We start with a nanobody of 119 residues and its target, a DUF600 family protein from Lachnospiraceae.

Here is the target: MDEILFQSIFDELQEGLPEVWKKIVFYASYTEDSYGMKYYVDLGDGEYRDCYSIGNVTNIQLMRLFMNIDKCIAHVRVNLEKEIRWNVMTMIVDSSGSFRTEFDYSDKNEDFISYEKEWKCFYLK

And here is the starting design: EVQLVESGGGLVQPGGSLRLSCAASGFTVIDALMSWVRQAPGKGLEWVSYITSYRGRKNYADSVKGRFTISRDNSKNTLYLQMNSLRAEDTASYYCARDVNDNLEGTVWGQGTLVTVSS

Here is the predicted structure of the unmutated complex.
Amino acid sequence: MDEILFQSIFDELQEGLPEVWKKIVFYASYTEDSYGMKYYVDLGDGEYRDCYSIGNVTNIQLMRLFMNIDKCIAHVRVNLEKEIRWNVMTMIVDSSGSFRTEFDYSDKNEDFISYEKEWKCFYLK
Amino acid sequence: EVQLVESGGGLVQPGGSLRLSCAASGFTVIDALMSWVRQAPGKGLEWVSYITSYRGRKNYADSVKGRFTISRDNSKNTLYLQMNSLRAEDTASYYCARDVNDNLEGTVWGQGTLVTVSS
């Protein structure tokens, strides 16, 4: 994955962050014709708050933020060979700007609720 | 003149389904970012779903994911929202919108269609 892409995603995420935060976990899920995005923020107390619960941005601003992130991802993802075309991306960023990205290539994302529940258990510790 | 006209709202029981339609005129729906946005009584605007121009990449609000499906029929210049497994919290006026943005300037809105989910 292109490090320029990850920096672009983080630049967009910063538009949705409160001024003080310790860690972000960003979730992007893609299918053939749809996607879903969400991020969770640890403000420093070890508890993750989903992006809709922080209160620093409006619902419409979150919609626009996700659309802008998709514009960054779509060009890169559509050009990937099938074998390396991921279906879920998890990006973890700390307040120093260090980030780590992990991918899930499984094509069994149609049960979004179960997948996201297990994802939360794994990533939001 | 650009116009969006919604239809398909009504009263439905929890667990039921409705299909909303949005007939567009004055532009071609494939050329634009098309969205469904709702407003529950006494609440602010909540985006529900959108479909991007051309390739048609769809996104859904977490609250409706897995229950609602956005689609368009380019031959009829119409946007749709299929709503399944409806819940009381889905009660709202549903608006079709073109080019939703942060400040809503330049956004084209329909008149809205009311969906009431009540037993």
């Amino acid at each position: 994955m292109d490090e320029i892409l990850f920096q672009s995603i983080f630049d967009e995420l910063q538009e949705g962050l409160p001024e003080v935060w310790k860690k972000i976990v960003f979730y992007a899920s893609y299918t053939e014709d749809s996607y879903g995005m969400k991020y969770y923020v640890d403000l420093g107390d070890g508890e993750y708050r989903d992006c809709y619960s922080i209160g620093n941005v409006t619902n419409i601003q979150l919609m626009r933020l996700f659309m802008n992130i998709d514009k960054c991802i779509a060009h890169v993802r559509v050009n990937l060979e099938k074998e390396i075309r991921w279906n879920v991306m998890t990006m973890i960023v700390d307040s120093s700007g260090s980030f780590r990205t992990e991918f899930d290539y499984s094509d069994k994302n149609e049960d979004f609720i179960s997948y996201e529940k297990e994802w939360k258990c794994f990533y939001l510790k | 003149e650009v116009q969006l006209v919604e239809s398909g709202g009504g009263l439905v029981q929890p667990g039921g389904s409705l299909r909303l339609s949005c007939a567009a005129s004055g532009f071609t729906v494939i050329d634009a970012l098309m969205s469904w946005v709702r407003q529950a009584p006494g609440k602010g605007l909540e985006w529900v779903s959108y479909i991007t121009s051309y390739r048609g990449r769809k996104n859904y609000a977490d609250s409706v994911k897995g229950r609602f499906t956005i689609s368009r029929d380019n031959s009829k210049n119409t946007l749709y929202l299929q709503m399944n497994s409806l819940r009381a919290e889905d009660t709202a006026s549903y608006y079709c919108a073109r080019d939703v943005n942060d400040n809503l300037e330049g956004t084209v809105w329909g008149q809205g269609t009311l969906v009431t989910v009540s037993s």

Every structure and binding outcome we discuss is computed, not measured. Numbering runs sequentially along each chain, rather than by an antibody scheme.

The binder sits with framework residues V37, L45, E46 and W47 against a target helix, around its N59, I60 and M63. In CDR2, Y50 and K58 hydrogen-bond to target Y35, while R57 forms a salt bridge with target D70. CDR1 reaches target M67, and CDR3 reaches target I60, M63 and R64. Each variant is made from the running best, initially this design.

## Position 56

Under G to E at position 56, predicted binding is worse. The glycine only grazes target D33, and the variant cannot be placed reliably. Repulsion between the two acids is one possible cause.

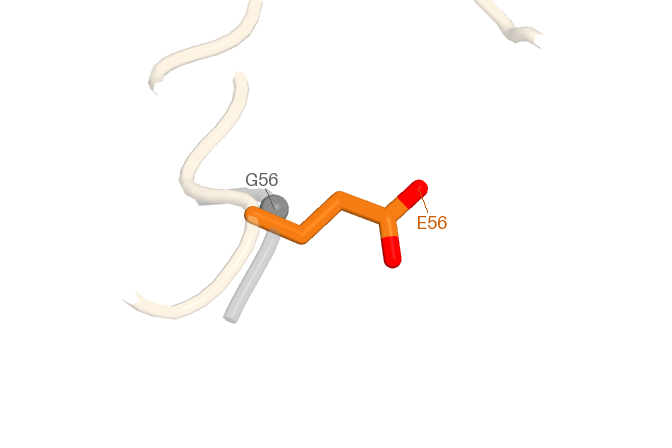
G to E at position 56, with the old residue gray and the new orange; target residues, blue in close-ups, are too distant to appear here. In every panel, a dashed line is a polar contact in that particular model; the description keeps to bonds found in a majority of the models.

## Position 58

For K to R at position 58, the prediction is essentially no change in affinity. Both residues make backbone hydrogen bonds with target D33 and Y35, a salt bridge with D33 and contact with S34. One long, positive side chain seems to stand in for the other, and we keep lysine.

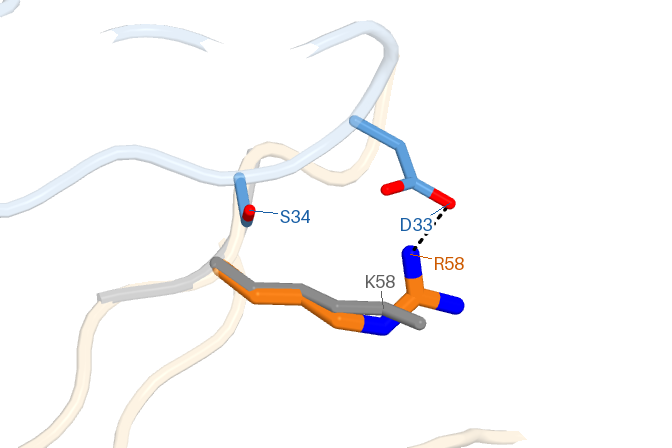
K to R at position 58, beside target D33 and S34.

## Positions 58 and 59

With K to L at position 58 and N to F at position 59, the modelled interface is far worse than the running best's. No dependable pose emerges. Leucine cannot form the salt bridge with target D33, and phenylalanine may crowd target Y35, but we cannot separate their effects.

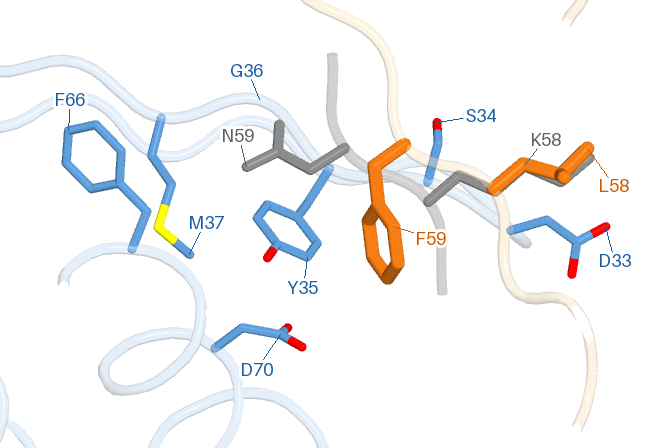
K to L at position 58 and N to F at position 59, with target residues including D33, Y35 and F66.

## Positions 50 and 101

After Y to D at position 50 and N to T at position 101, computed binding is far worse, and the binder's placement is uncertain. Binder Y50 hydrogen-bonds to target Y35 and lies against M63 and M67, whereas binder N101 only brushes target I60. Trading that ring for a charge is the likelier problem, though it is not tested alone.

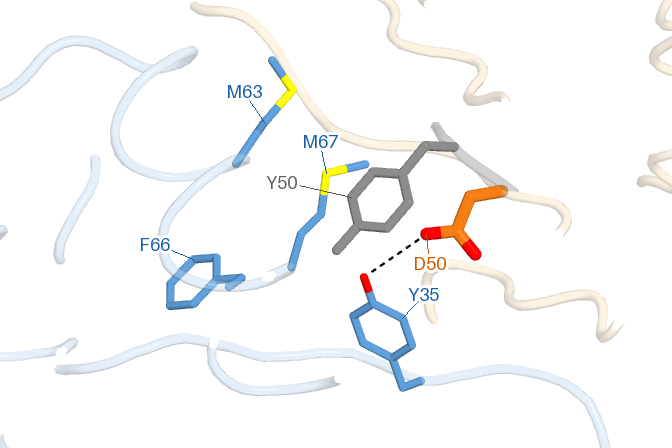
Y to D at position 50, among target Y35, M63, F66 and M67.

## Position 58 again

Against the running best, K to N at position 58 is predicted to make a far poorer binder, with no convincing pose. Asparagine has the same backbone groups to offer, so, with arginine tolerated, we infer that reach and positive charge near target D33 matter.

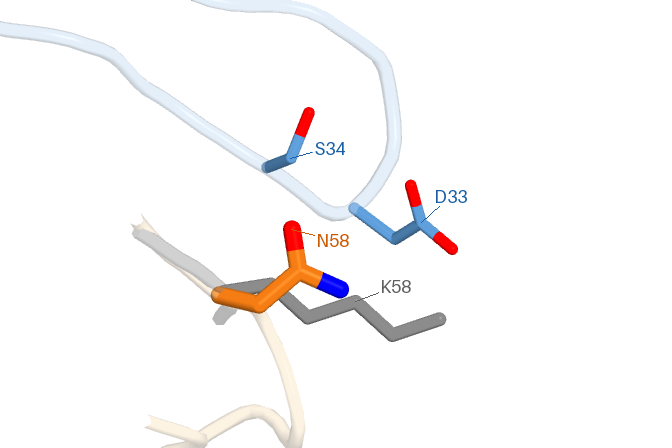
K to N at position 58, overlaid on the earlier pose beside target D33 and S34.

## Positions 57, 100 and 102

Under R to H at position 57, V to W at position 100 and D to Y at position 102, predicted binding is much worse. The old residues touch target Y35, D70 and A74 from CDR2, and I60, M63 and R64 from CDR3. The new rings may not fit, but without a trustworthy pose that remains a guess.

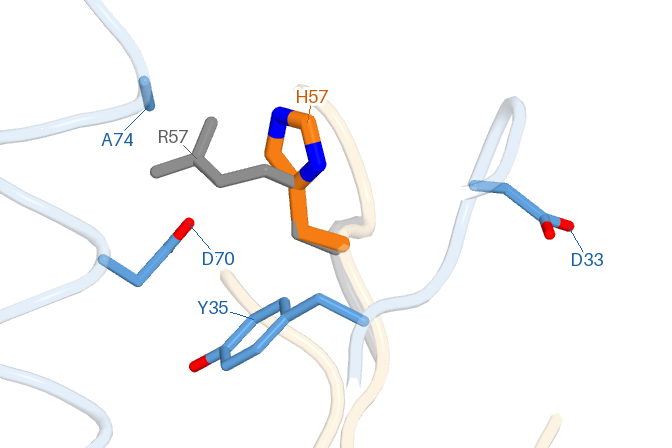
R to H at position 57, overlaid on the earlier pose with target D33, Y35, D70 and A74.

## Position 57

For R to N at position 57, expected affinity is about the same. Asparagine keeps contact with target Y35 but gives up A74 and the D70 salt bridge. Binder D99 and T107 gain polar contacts with target R64, perhaps compensating. The starting design remains the running best.

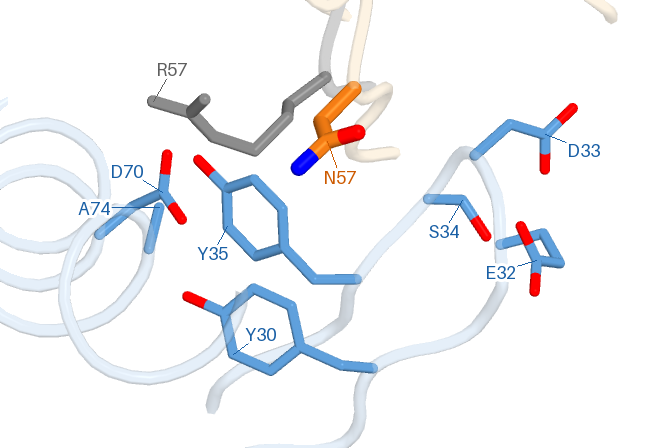
R to N at position 57, with target residues including Y35, D70 and A74.

## Positions 33 and 104

With L to V at position 33 and L to D at position 104, the modelled interface is far better, and this becomes the running best. Valine rests on target M67, as leucine does. Binder L104 skims target I60, while D104 finds no stable partner. Binder K65 also loses its salt bridge with target E116. These contacts do not explain the gain, and the credit belongs to the pair.

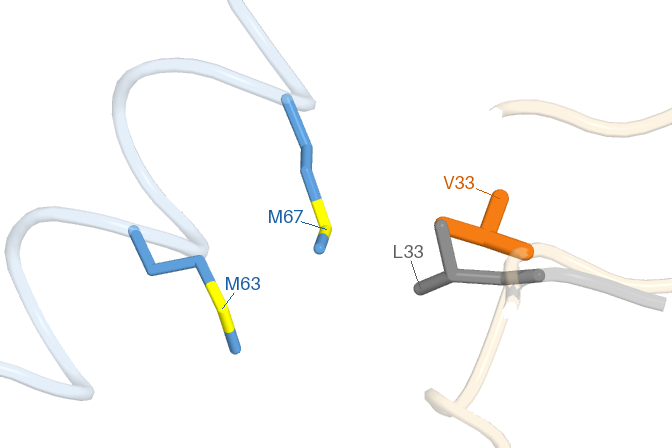
L to V at position 33, beside target M63 and M67.

## Positions 35, 100 and 107

After S to R at position 35, V to T at position 100 and T to K at position 107, computed binding is far worse, with no reliable placement. The old residues touch the target lightly at most. Binder S35 lies near target M63 and M67, where a large, charged arginine may be unwelcome, though any of the replacements could contribute.

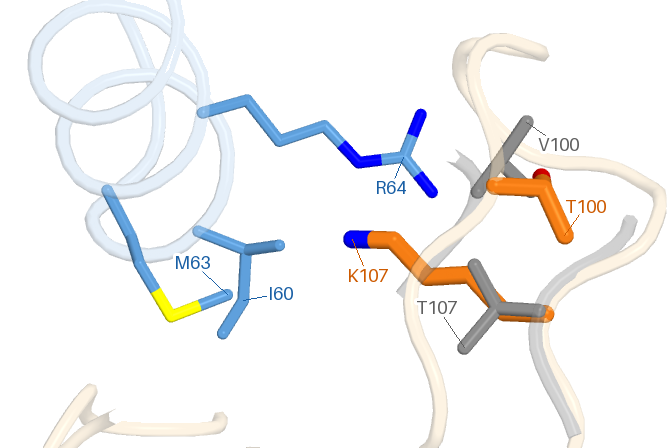
V to T at position 100 and T to K at position 107, overlaid on the earlier pose near target I60, M63 and R64.

## Position 57 again

R to L at position 57 is predicted to make a better binder, and we carry it forward. Arginine's contacts with target D70 and A74 go, and leucine settles against target Y30, D33 and Y35. Nonpolar packing on the two tyrosines appears to be worth more than the salt bridge.

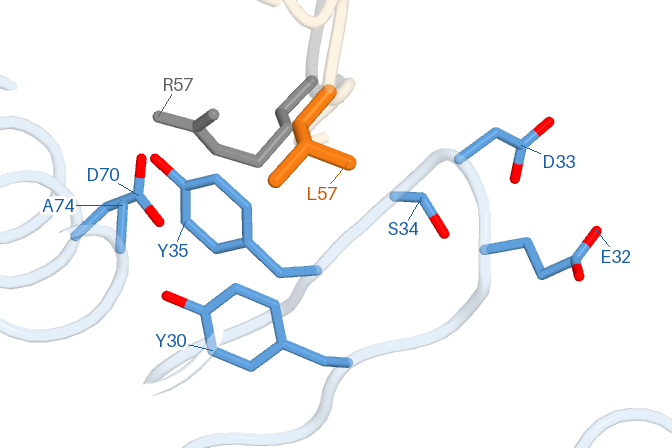
R to L at position 57, with target residues including Y30, D33, Y35 and D70.

## Positions 50, 52 and 57

Under Y to E at position 50, T to S at position 52 and L to F at position 57, predicted binding is far worse, and the pose is unresolved. Binder T52 makes only glancing contact, but Y50 and L57 both press on target Y35. Again an acid replaces the ring beside the target's methionines, a plausible cause, and again it comes with other changes.

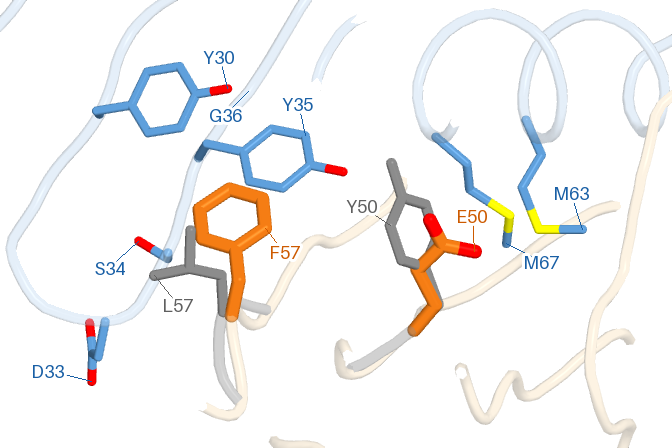
L to F at position 57 and Y to E at position 50, overlaid on the earlier pose near target Y30, Y35, M63 and M67.

## Position 102

For D to K at position 102, predicted affinity is about unchanged, so the running best stays. Aspartate hardly meets target R64, while lysine forms a salt bridge with target E12. A new ion pair need not help, perhaps because both charges must shed water to form it.

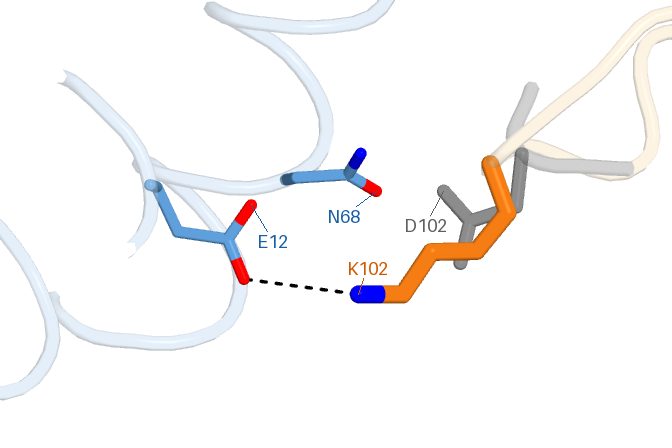
D to K at position 102, with target E12 and N68.

## Positions 56 and 59

With G to A at position 56 and N to Y at position 59, the modelled interface is far worse, and no clear pose appears. Binder G56 skirts target D33, and binder N59 lies against target Y35. As with phenylalanine earlier, there may be too little room for a ring, although neither variant isolates that effect.

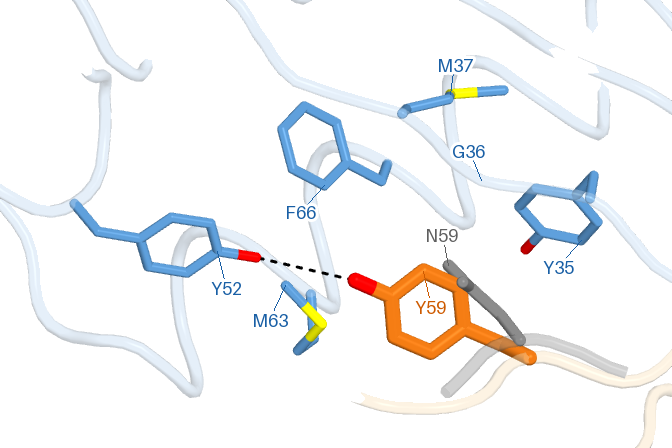
N to Y at position 59, with target residues including Y35, Y52, M63 and F66.

## Positions 35 and 102

After S to N at position 35 and D to M at position 102, computed binding is far below that of the running best. Asparagine, like serine, only brushes target M63 and M67, while methionine leans on target R64. Binder Y50 and K58 gain contacts, but V37 leaves target I60 and W47 loses a hydrogen bond to target Y52. Those framework losses may outweigh the gains.

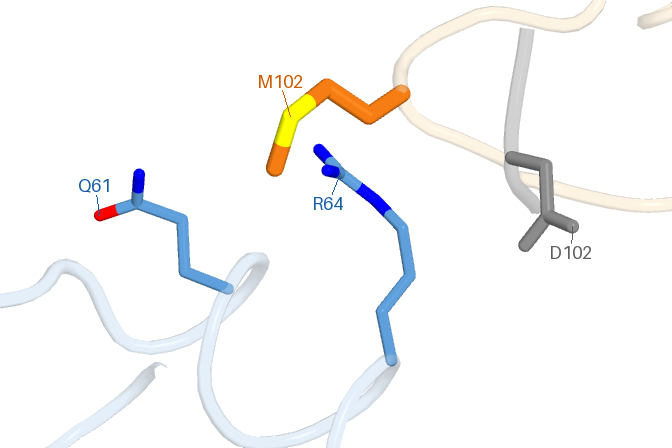
D to M at position 102, near target Q61 and R64, with the old binder overlaid on the new pose.

## Positions 35, 56 and 102

Together, S to I at position 35, G to E at position 56 and D to K at position 102 are predicted to make a better binder, our new running best. Isoleucine nestles against target M63 and M67, which serine scarcely reaches. Glutamate only grazes target D33, and lysine pairs with target E12 and touches N68. Binder K58 and D99 gain salt bridges, and Y54 meets target A74, while V100 leaves target M63.

Alone, the lysine is neutral, and the glutamate hurts the starting design. That points to isoleucine's nonpolar packing, but only as an inference.

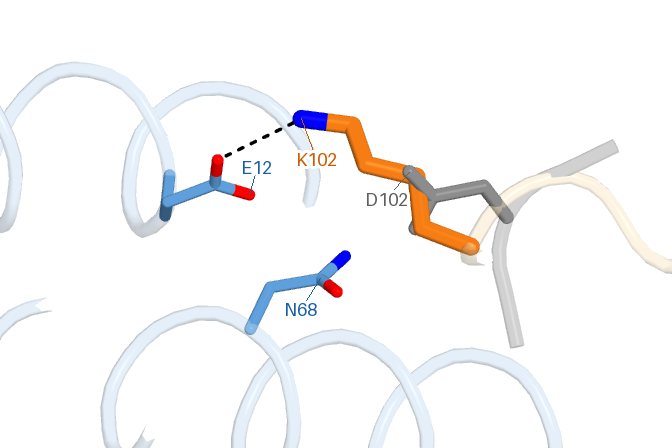
D to K at position 102, beside target E12 and N68.

## Position 104

Under D to G at position 104, predicted binding is largely unaffected, and we keep aspartate. In the running best, D104 now forms a salt bridge with target R64, which glycine hardly contacts. The bridge seems dispensable, perhaps because binder D99 also pairs with that arginine.

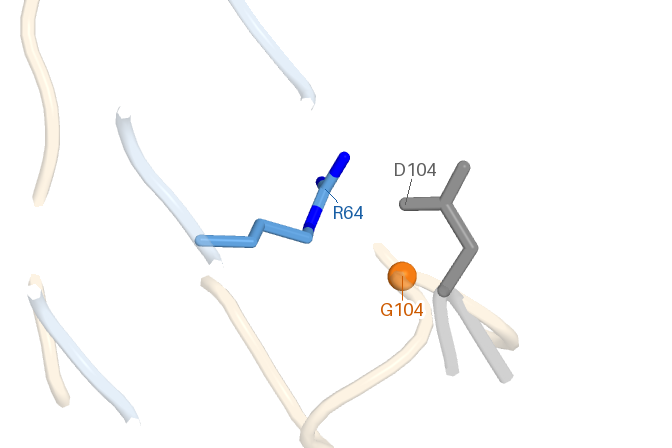
D to G at position 104, beside target R64.

## Position 54

For Y to H at position 54, the prediction is a loss of affinity. Tyrosine lies against target A74 and H75, whereas histidine holds no lasting contact. The smaller, more polar ring probably covers that patch less well, and tyrosine stays.

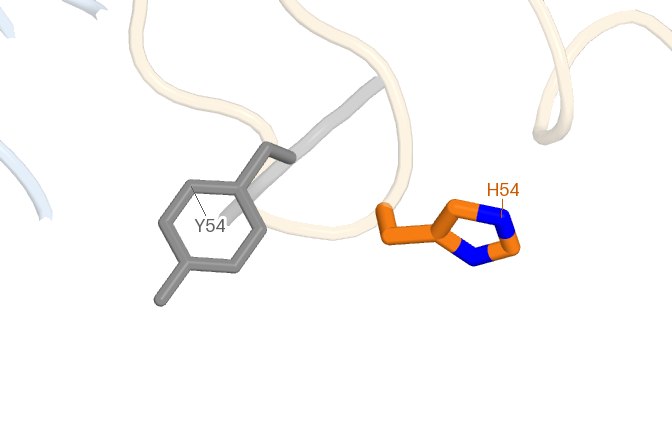
Y to H at position 54, with the old binder overlaid on the new pose and no target residue near enough to draw.

## What the target wants

The overall best carries V33, I35, E56, L57, K102 and D104, and is predicted to bind far better than the start, with a confidently modelled interface.

Here is its sequence: EVQLVESGGGLVQPGGSLRLSCAASGFTVIDAVMIWVRQAPGKGLEWVSYITSYRELKNYADSVKGRFTISRDNSKNTLYLQMNSLRAEDTASYYCARDVNKNDEGTVWGQGTLVTVSS

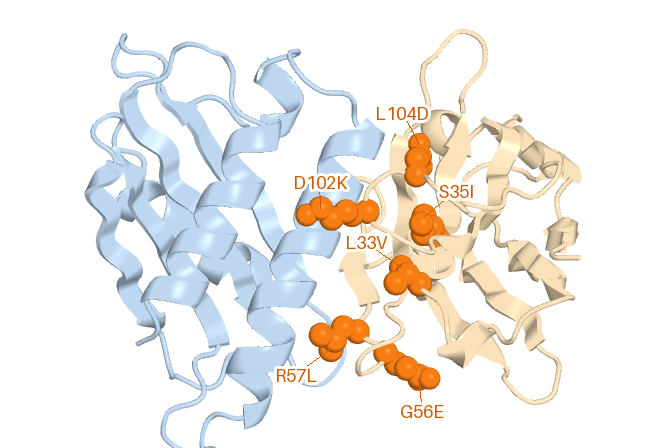
The whole final complex, with the target pale blue, the binder pale orange and the changed side chains as orange spheres.

The predictions favor nonpolar cover for target I60, M63 and M67, supplied by binder V33, I35, V37, L45, W47 and Y50. In CDR2, they favor tyrosines at 50 and 54, leucine at 57 against target Y30 and Y35, and lysine or arginine at 58 beside target D33. The CDR3 salt bridges from 102 and 104 are compatible, but seem to matter little individually.

They disfavor a short, neutral side chain at 58 and histidine at 54. Less certainly, since these come in combinations, they warn against acids at 50, aromatic rings at 59, and arginine or asparagine at 35.